# Fitting a minibinder to an ABM domain-containing protein

A phenylalanine stands out among the aliphatic and polar side chains of this binding site, which spans helix, strand and loop on an ABM domain-containing protein from Bacteroidota. The binder is a helical protein of 80 residues.

Target sequence: MTELRIVAVIVVKAEFQNELEKAFQNVVDGTRKEDGNISYDLHQDVKNPLKYTILESWKSQAAIDEHNNTDHFKAFVKAIEGKVESLSVDIIKKVY

Starting binder: GEEEKEAKKENARKLIEYGPGGLMLLKIEMKSDKRFKPFGENPRLMEIAEEAGENASNREKIRELKKEFLELFEKAVDEQ

Folding the sequences together gives this model.
Amino acid sequence: MTELRIVAVIVVKAEFQNELEKAFQNVVDGTRKEDGNISYDLHQDVKNPLKYTILESWKSQAAIDEHNNTDHFKAFVKAIEGKVESLSVDIIKKVY
Amino acid sequence: GEEEKEAKKENARKLIEYGPGGLMLLKIEMKSDKRFKPFGENPRLMEIAEEAGENASNREKIRELKKEFLELFEKAVDEQ
């Protein structure tokens, strides 16, 4: 099985930043309990405080598929709906 | 331009095939990202994203929804 990594960049709308902090905390806490999750860490850009990056490592694609079915991920998707300026996701594997 | 259209299609293909949430994240982009908002006017694209969230454990259904979504999305990109 090939370990997969994800770089998810989320720029939030300023008026929703405070309320979304709990949503980020909840998805991080729930995701770290998943058996297929290796790591799941929230970062804030040092120059743009509205820009967040989640760096993720997963045991397999099947683990990511199971993550999509969790209540904490579905709740996160609903919580950010309409409250972000942009969302970008890269799925990558280590090659060196 | 054509390069921009192809980039939108490629991003959608990657997100749908490999991404967390797959179609559910595209639902957010169609609602909140200026680049994707016009696609949210297609009720079938939004319905597909909703059905995917409701059927996330049904692999055959998800495969069918991803295929239909890509066909409609790419057609909509070409029509811009």

Every structure and outcome here is computed, and none has been confirmed by experiment. Each round makes one or more replacements in the incumbent, the best design so far, and is judged against it.

## The second helix and nearby positions

Is binder isoleucine 28 to phenylalanine affinity-enhancing, affinity-reducing or neutral? It is predicted to be affinity-reducing. Ile28 rests against target Ile80, whereas the variant cannot be placed reliably. The ring may be too bulky here.

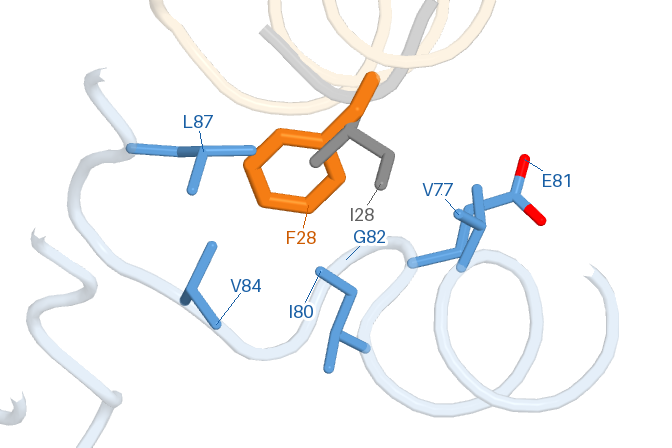
Isoleucine 28 to phenylalanine, with the old side chain gray, the new one orange, and target residues including Ile80 and Val84 blue. These views use one predicted model apiece and draw its polar contacts as dashes; a bond that most other predictions lack is treated as absent in the text.

Do glutamate 17 to arginine, glycine 21 to glutamate and isoleucine 28 to leucine make a stronger binder, a weaker one or no change? A weaker one, by prediction. In the incumbent, Glu17 grazes target Gln61, the Gly21 backbone hydrogen-bonds to target Asn68, and Ile28 meets target Ile80. The variant has no dependable pose, and no single replacement can be blamed.

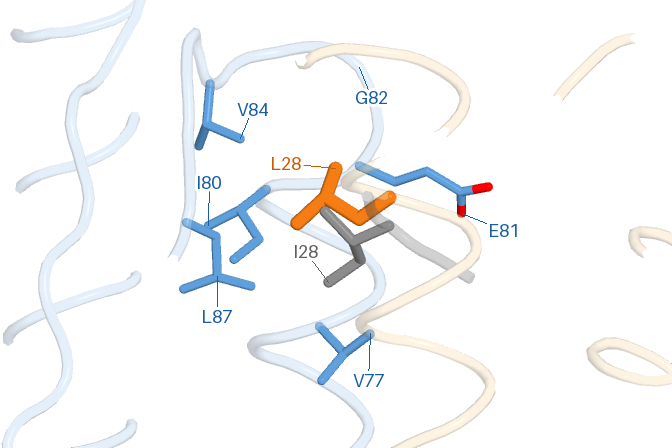
Isoleucine 28 to leucine, near target Val77, Ile80 and Val84.

What is expected of serine 32 to lysine? Binding is likely impaired relative to the incumbent. Ser32 lightly touches target Val84 and Glu85. A long, charged side chain may not fit there, though the variant's placement is too uncertain to tell.

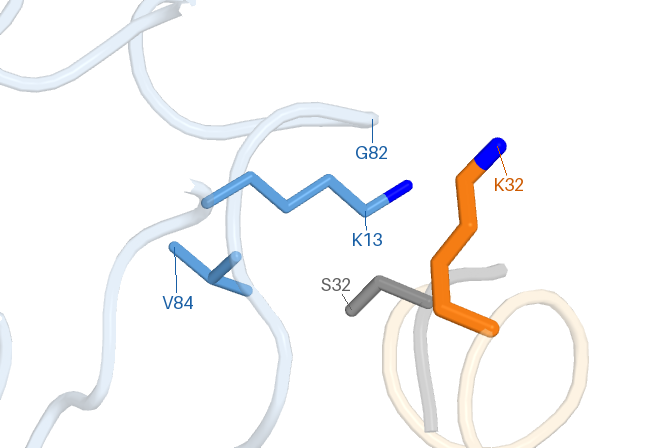
Serine 32 to lysine, beside target Lys13, Gly82 and Val84.

Do lysine 27 to tyrosine, arginine 35 to glutamate and alanine 56 to serine raise, lower or preserve binding? They lower it in the model. Lys27 gives up a salt bridge to target Glu81. Of the original loop residues, Arg35 has no steady partner and Ala56 brushes target Asn69. The lost charge pair might matter, but the replacements come together and yield no trustworthy pose.

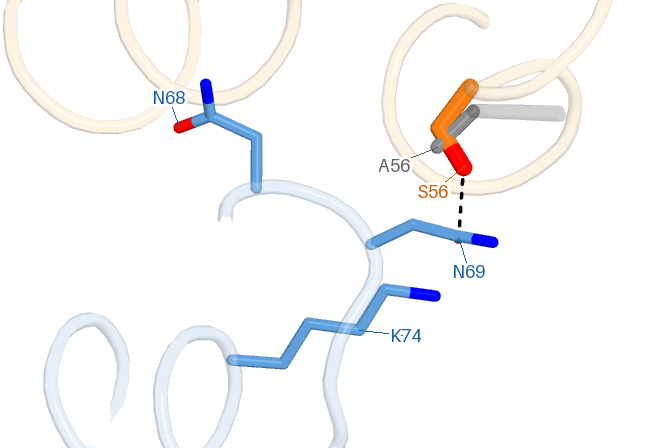
Alanine 56 to serine, near target Asn68, Asn69 and Lys74.

## The first two helices and the fourth

Which way does affinity move with leucine 15 to methionine? Predicted affinity stays about level, so leucine remains. Both side chains reach from the first helix to target Val89, suggesting that either hydrophobic group serves. Elsewhere, binder Lys14 gains a salt bridge to target Asp90 and binder Tyr18 meets target Ile6 and Ile64, while binder Pro20 leaves target Ile6 and Val89.

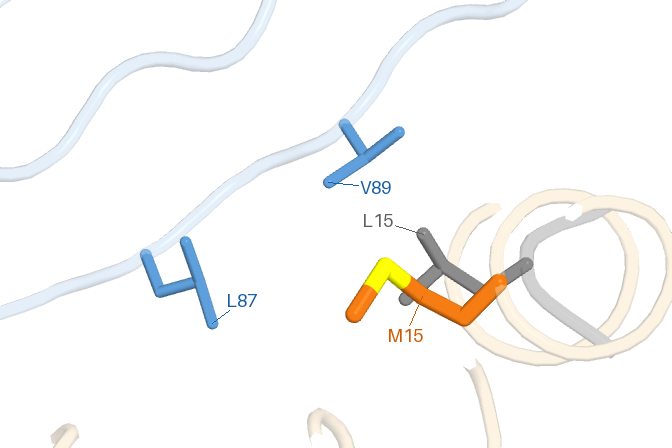
Leucine 15 to methionine, beside target Leu87 and Val89.

Does glycine 21 to glutamine help or hurt? It hurts predicted binding. Gly21, early in the second helix, brings its backbone close enough to hydrogen-bond with target Asn68. The variant finds no convincing pose, perhaps because so close an approach leaves little room for a side chain.

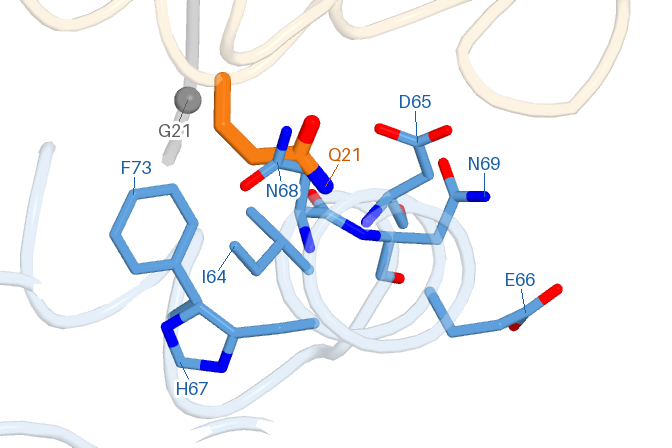
Glycine 21 to glutamine, overlaid on the earlier design's pose near target Ile64, Asn68 and Phe73.

Is glycine 53 to isoleucine enhancing, reducing or neutral for affinity? It is computed to be neutral and is not kept. Neither residue at this fourth-helix position holds a steady target contact. The pose nevertheless shifts: binder Tyr18 takes over from Gly21 in making a backbone hydrogen bond to target Asn68, among other exchanges.

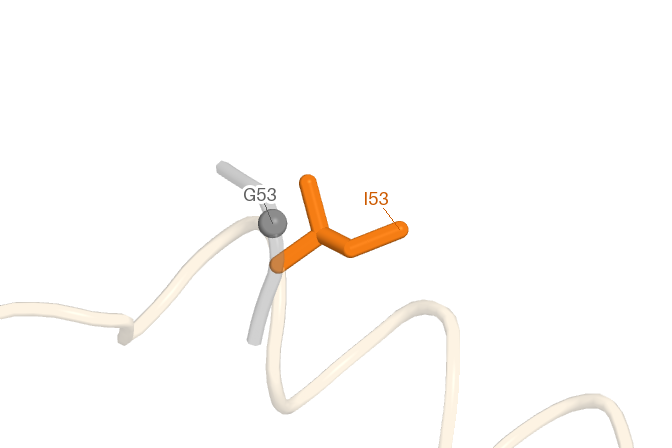
Glycine 53 to isoleucine, with no target residue close enough to draw.

Does tyrosine 18 to glutamate give a stronger binder, a weaker one or no change? The prediction is a weaker binder. Tyr18, on the first helix, lies against target Ile91, and the variant has no reliable placement. A carboxylate is probably a poor substitute for a ring on this nonpolar surface.

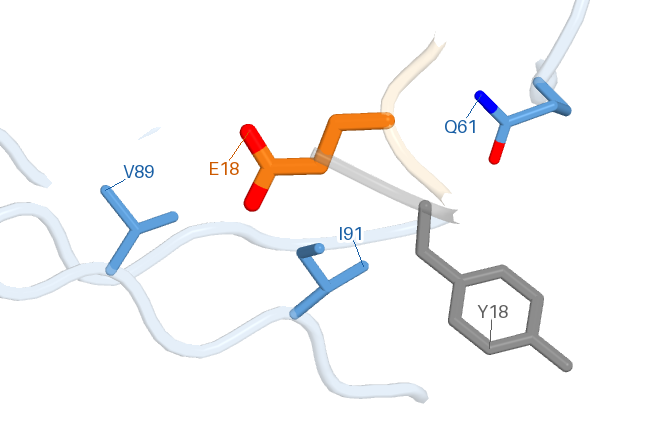
Tyrosine 18 to glutamate, overlaid on the earlier design's pose beside target Gln61, Val89 and Ile91.

## Along the face of the second helix

How should glutamate 29 to leucine compare with the incumbent? Binding is expected to improve, and the variant becomes the incumbent. Glu29 contacts target Leu87, while Leu29 covers Ser86 as well. Leucine plausibly suits this strand because it meets another leucine without burying a charge. The changes at binder Lys14, Tyr18 and Pro20 seen with Met15 recur, but they brought no net gain in that round.

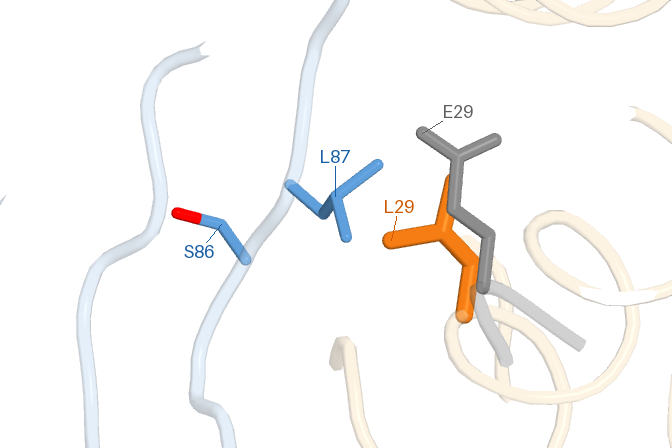
Glutamate 29 to leucine, beside target Ser86 and Leu87.

Does methionine 24 to tyrosine raise, lower or preserve binding? It lowers predicted binding. Met24 nestles against target Val77, which Tyr24 only skims. A flexible chain may follow the target's helical surface better than a rigid ring.

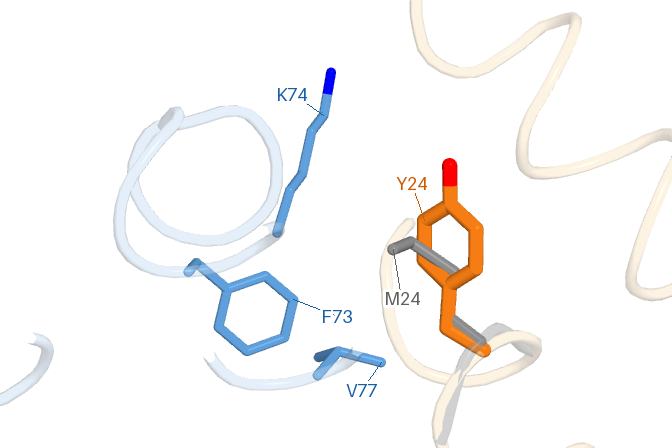
Methionine 24 to tyrosine, near target Phe73, Lys74 and Val77.

Where does affinity go with glutamate 17 to tyrosine, lysine 27 to asparagine and leucine 29 to arginine? Sharply downward, in the prediction. The incumbent's Glu17 only brushes target Gln61 and Ile91, but its Lys27 pairs with target Glu81 and its Leu29 covers target Ser86 and Leu87. The variant cannot be positioned with confidence. Lost charge pairing and lost hydrophobic contact could both contribute.

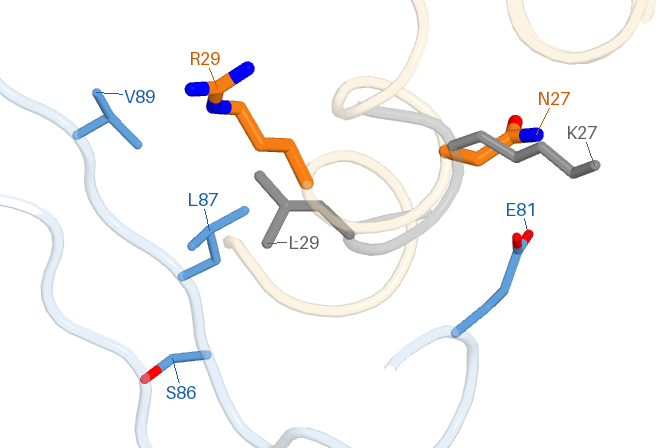
Leucine 29 to arginine and lysine 27 to asparagine, with target Glu81, Ser86 and Leu87.

## The loops and the first helix

Does aspartate 33 to leucine help or hurt? It hurts modelled binding badly. Asp33 sits in a binder loop against target Glu85 and Ser86, and no dependable pose survives its replacement. Those contacts alone do not explain so large a loss.

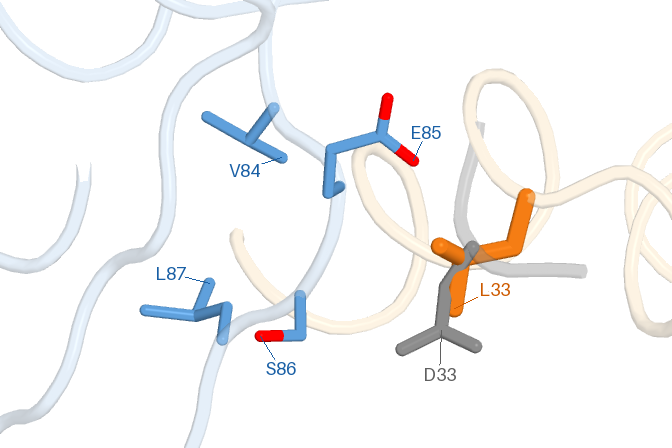
Aspartate 33 to leucine, near target Glu85 and Ser86.

With Leu29 in the binder, is tyrosine 18 to glutamate enhancing, reducing or neutral? It is predicted to be strongly affinity-reducing. In this incumbent, Tyr18 lies among target Ile6, Ile64, Asn68, Phe73, Val89 and Ile91, hydrogen-bonding to Asn68 and, through its backbone, to Gln61. Glutamate again leaves the pose uncertain. The heavier penalty may reflect how much more the ring now covers.

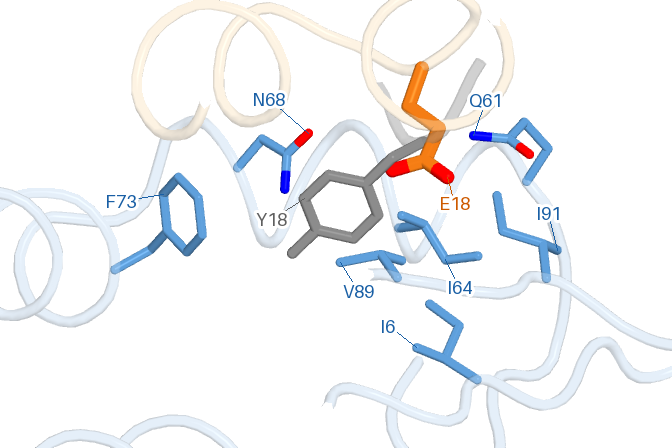
Tyrosine 18 to glutamate, overlaid on the earlier design's pose among target Ile6, Ile64, Asn68 and Phe73.

Does alanine 56 to leucine make the binder stronger, weaker or no different? Much stronger, by prediction, and Leu56 is carried forward. Ala56 scarcely reaches target Asn69 and Lys74 from its loop, whereas leucine settles against both, although binder Asp33 loses touch with target Ser86. The longer side chain probably fills a gap, and lysine's hydrocarbon stem can offer it a nonpolar surface.

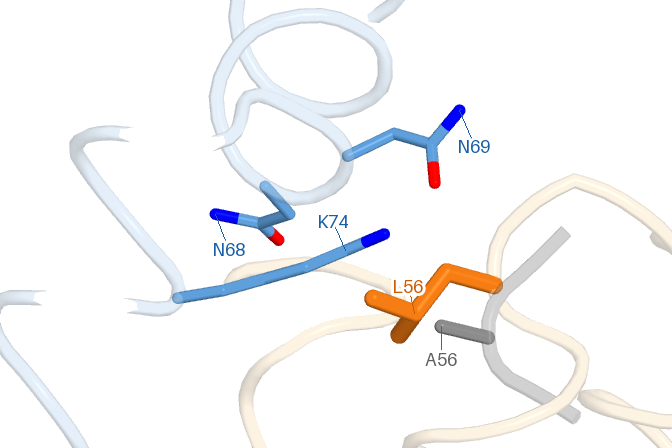
Alanine 56 to leucine, beside target Asn68, Asn69 and Lys74.

What is expected from glycine 1 to serine, glutamate 17 to aspartate and alanine 52 to glycine? Binding is likely improved, according to the model, and all three enter the incumbent. Position 1 at the binder's tip and position 52 in its fourth helix have no steady target contact before or after. Asp17 grazes target Gln61 and Ile91 just as Glu17 does. The contacts neither explain the gain nor single out a replacement.

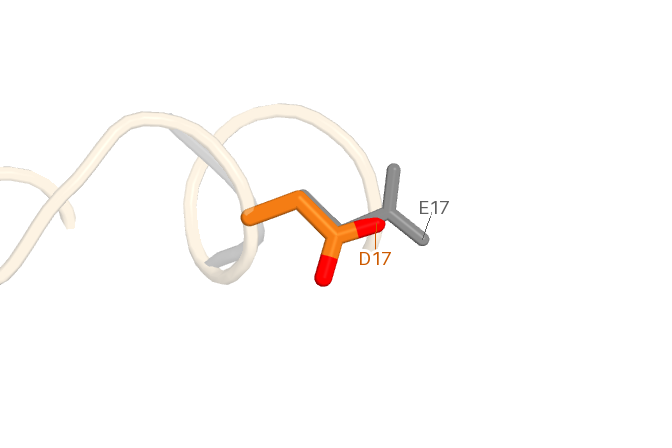
Glutamate 17 to aspartate, with no target residue near enough to be shown.

## Facing the target's helix and strand

Which way does affinity move with isoleucine 28 to valine? Predicted affinity moves upward, and Val28 is kept. The smaller residue retains target Ile80 and Glu81 but lets go of Val77. Binder Asn11 and Leu15 gain contact with target Ser88 and Leu87 respectively, and binder Lys27 shows its salt bridge to Glu81, while binder Ser32 loses a hydrogen bond to the target Val84 backbone. Trimming the side chain may let the helices seat more closely.

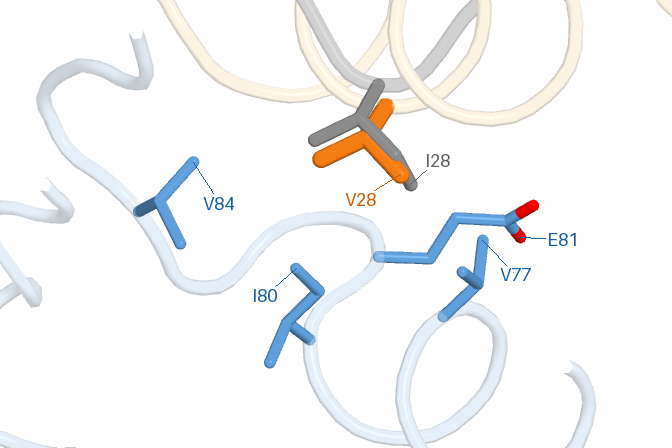
Isoleucine 28 to valine, near target Val77, Ile80 and Glu81.

Does valine 28 to phenylalanine help or hurt? It hurts predicted binding greatly. The ring keeps target Ile80 and Glu81 and adds Val84 and Leu87. However, binder Asn11 loses its hydrogen bond to the target Leu87 backbone and its contact with Ser88, and binder Leu15 parts from Leu87. Extra bulk seems to buy local contact at the expense of the first helix's fit along the strand.

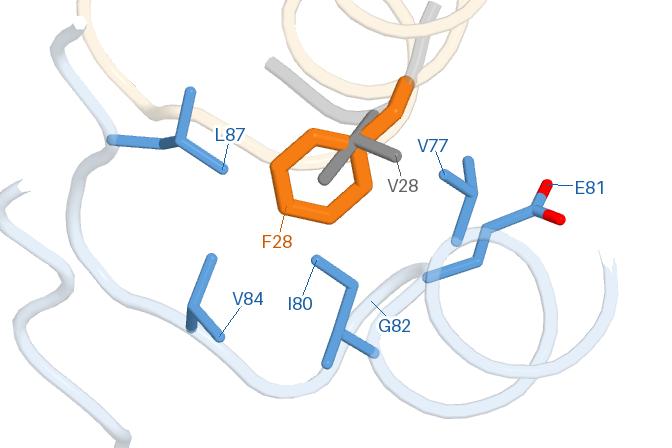
Valine 28 to phenylalanine, among target Ile80, Glu81, Val84 and Leu87.

Is asparagine 11 to tyrosine enhancing, reducing or neutral? It greatly reduces computed affinity. Tyr11, on the first helix, keeps asparagine's hydrogen bond to the target Leu87 backbone and its contact with Ser88, and adds a bond to the Ser88 backbone. Yet binder Leu15 and Leu29 lose target Leu87 and Ser86 respectively, and binder Ser32 loses its backbone hydrogen bond to target Lys13. Accommodating the ring may unsettle the wider interface.

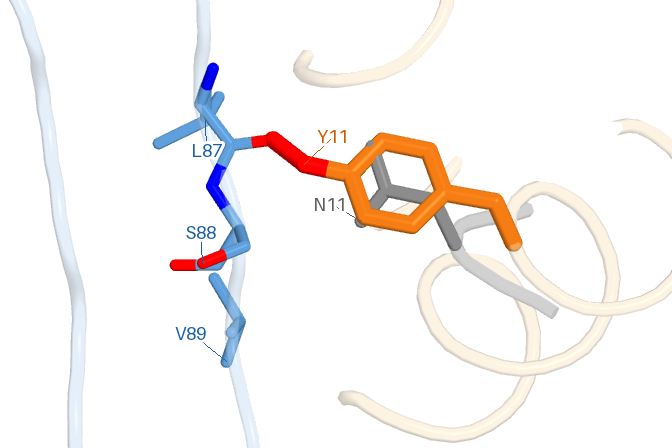
Asparagine 11 to tyrosine, beside target Leu87, Ser88 and Val89.

## The whole interface

The best design overall carries glycine 1 to serine, glutamate 17 to aspartate, isoleucine 28 to valine, glutamate 29 to leucine, alanine 52 to glycine and alanine 56 to leucine. It is predicted to bind far better than the start, with a confidently modelled interface.

Its sequence: SEEEKEAKKENARKLIDYGPGGLMLLKVLMKSDKRFKPFGENPRLMEIAEEGGENLSNREKIRELKKEFLELFEKAVDEQ

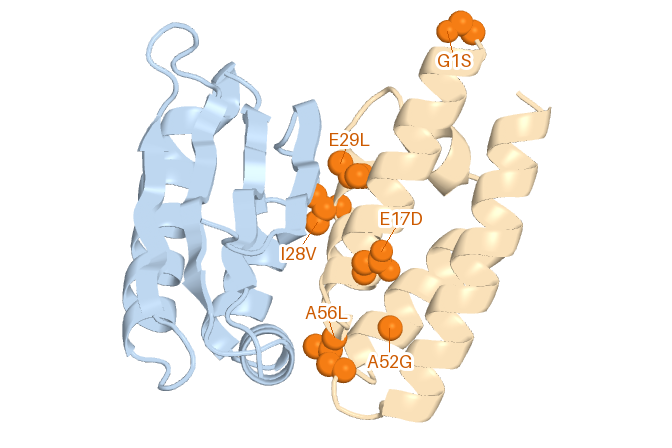
The whole final complex, with the target pale blue, the binder pale orange and side chains that differ from the start as orange spheres.

What does this target want from a binder? The predictions favor tyrosine at binder position 18, against the nonpolar patch around target Phe73, and aliphatic side chains elsewhere: leucine at 29 against target Leu87, leucine at 56 against target Asn69 and Lys74, leucine or methionine at 15 against target Val89, and methionine at 24 against target Val77. Where space appears tight, they favor compact binder residues, namely Gly21, Val28, Ser32 and the hydrogen-bonding Asn11. The preferred design also keeps Asp33 in its loop and pairs Lys14 and Lys27 with target Asp90 and Glu81, though neither salt bridge is tested alone.

The predictions disfavor glutamate at binder position 18, long side chains at 21 and 32, leucine at 33, and aromatic rings at 11, 24 and 28, even where a ring adds contacts of its own.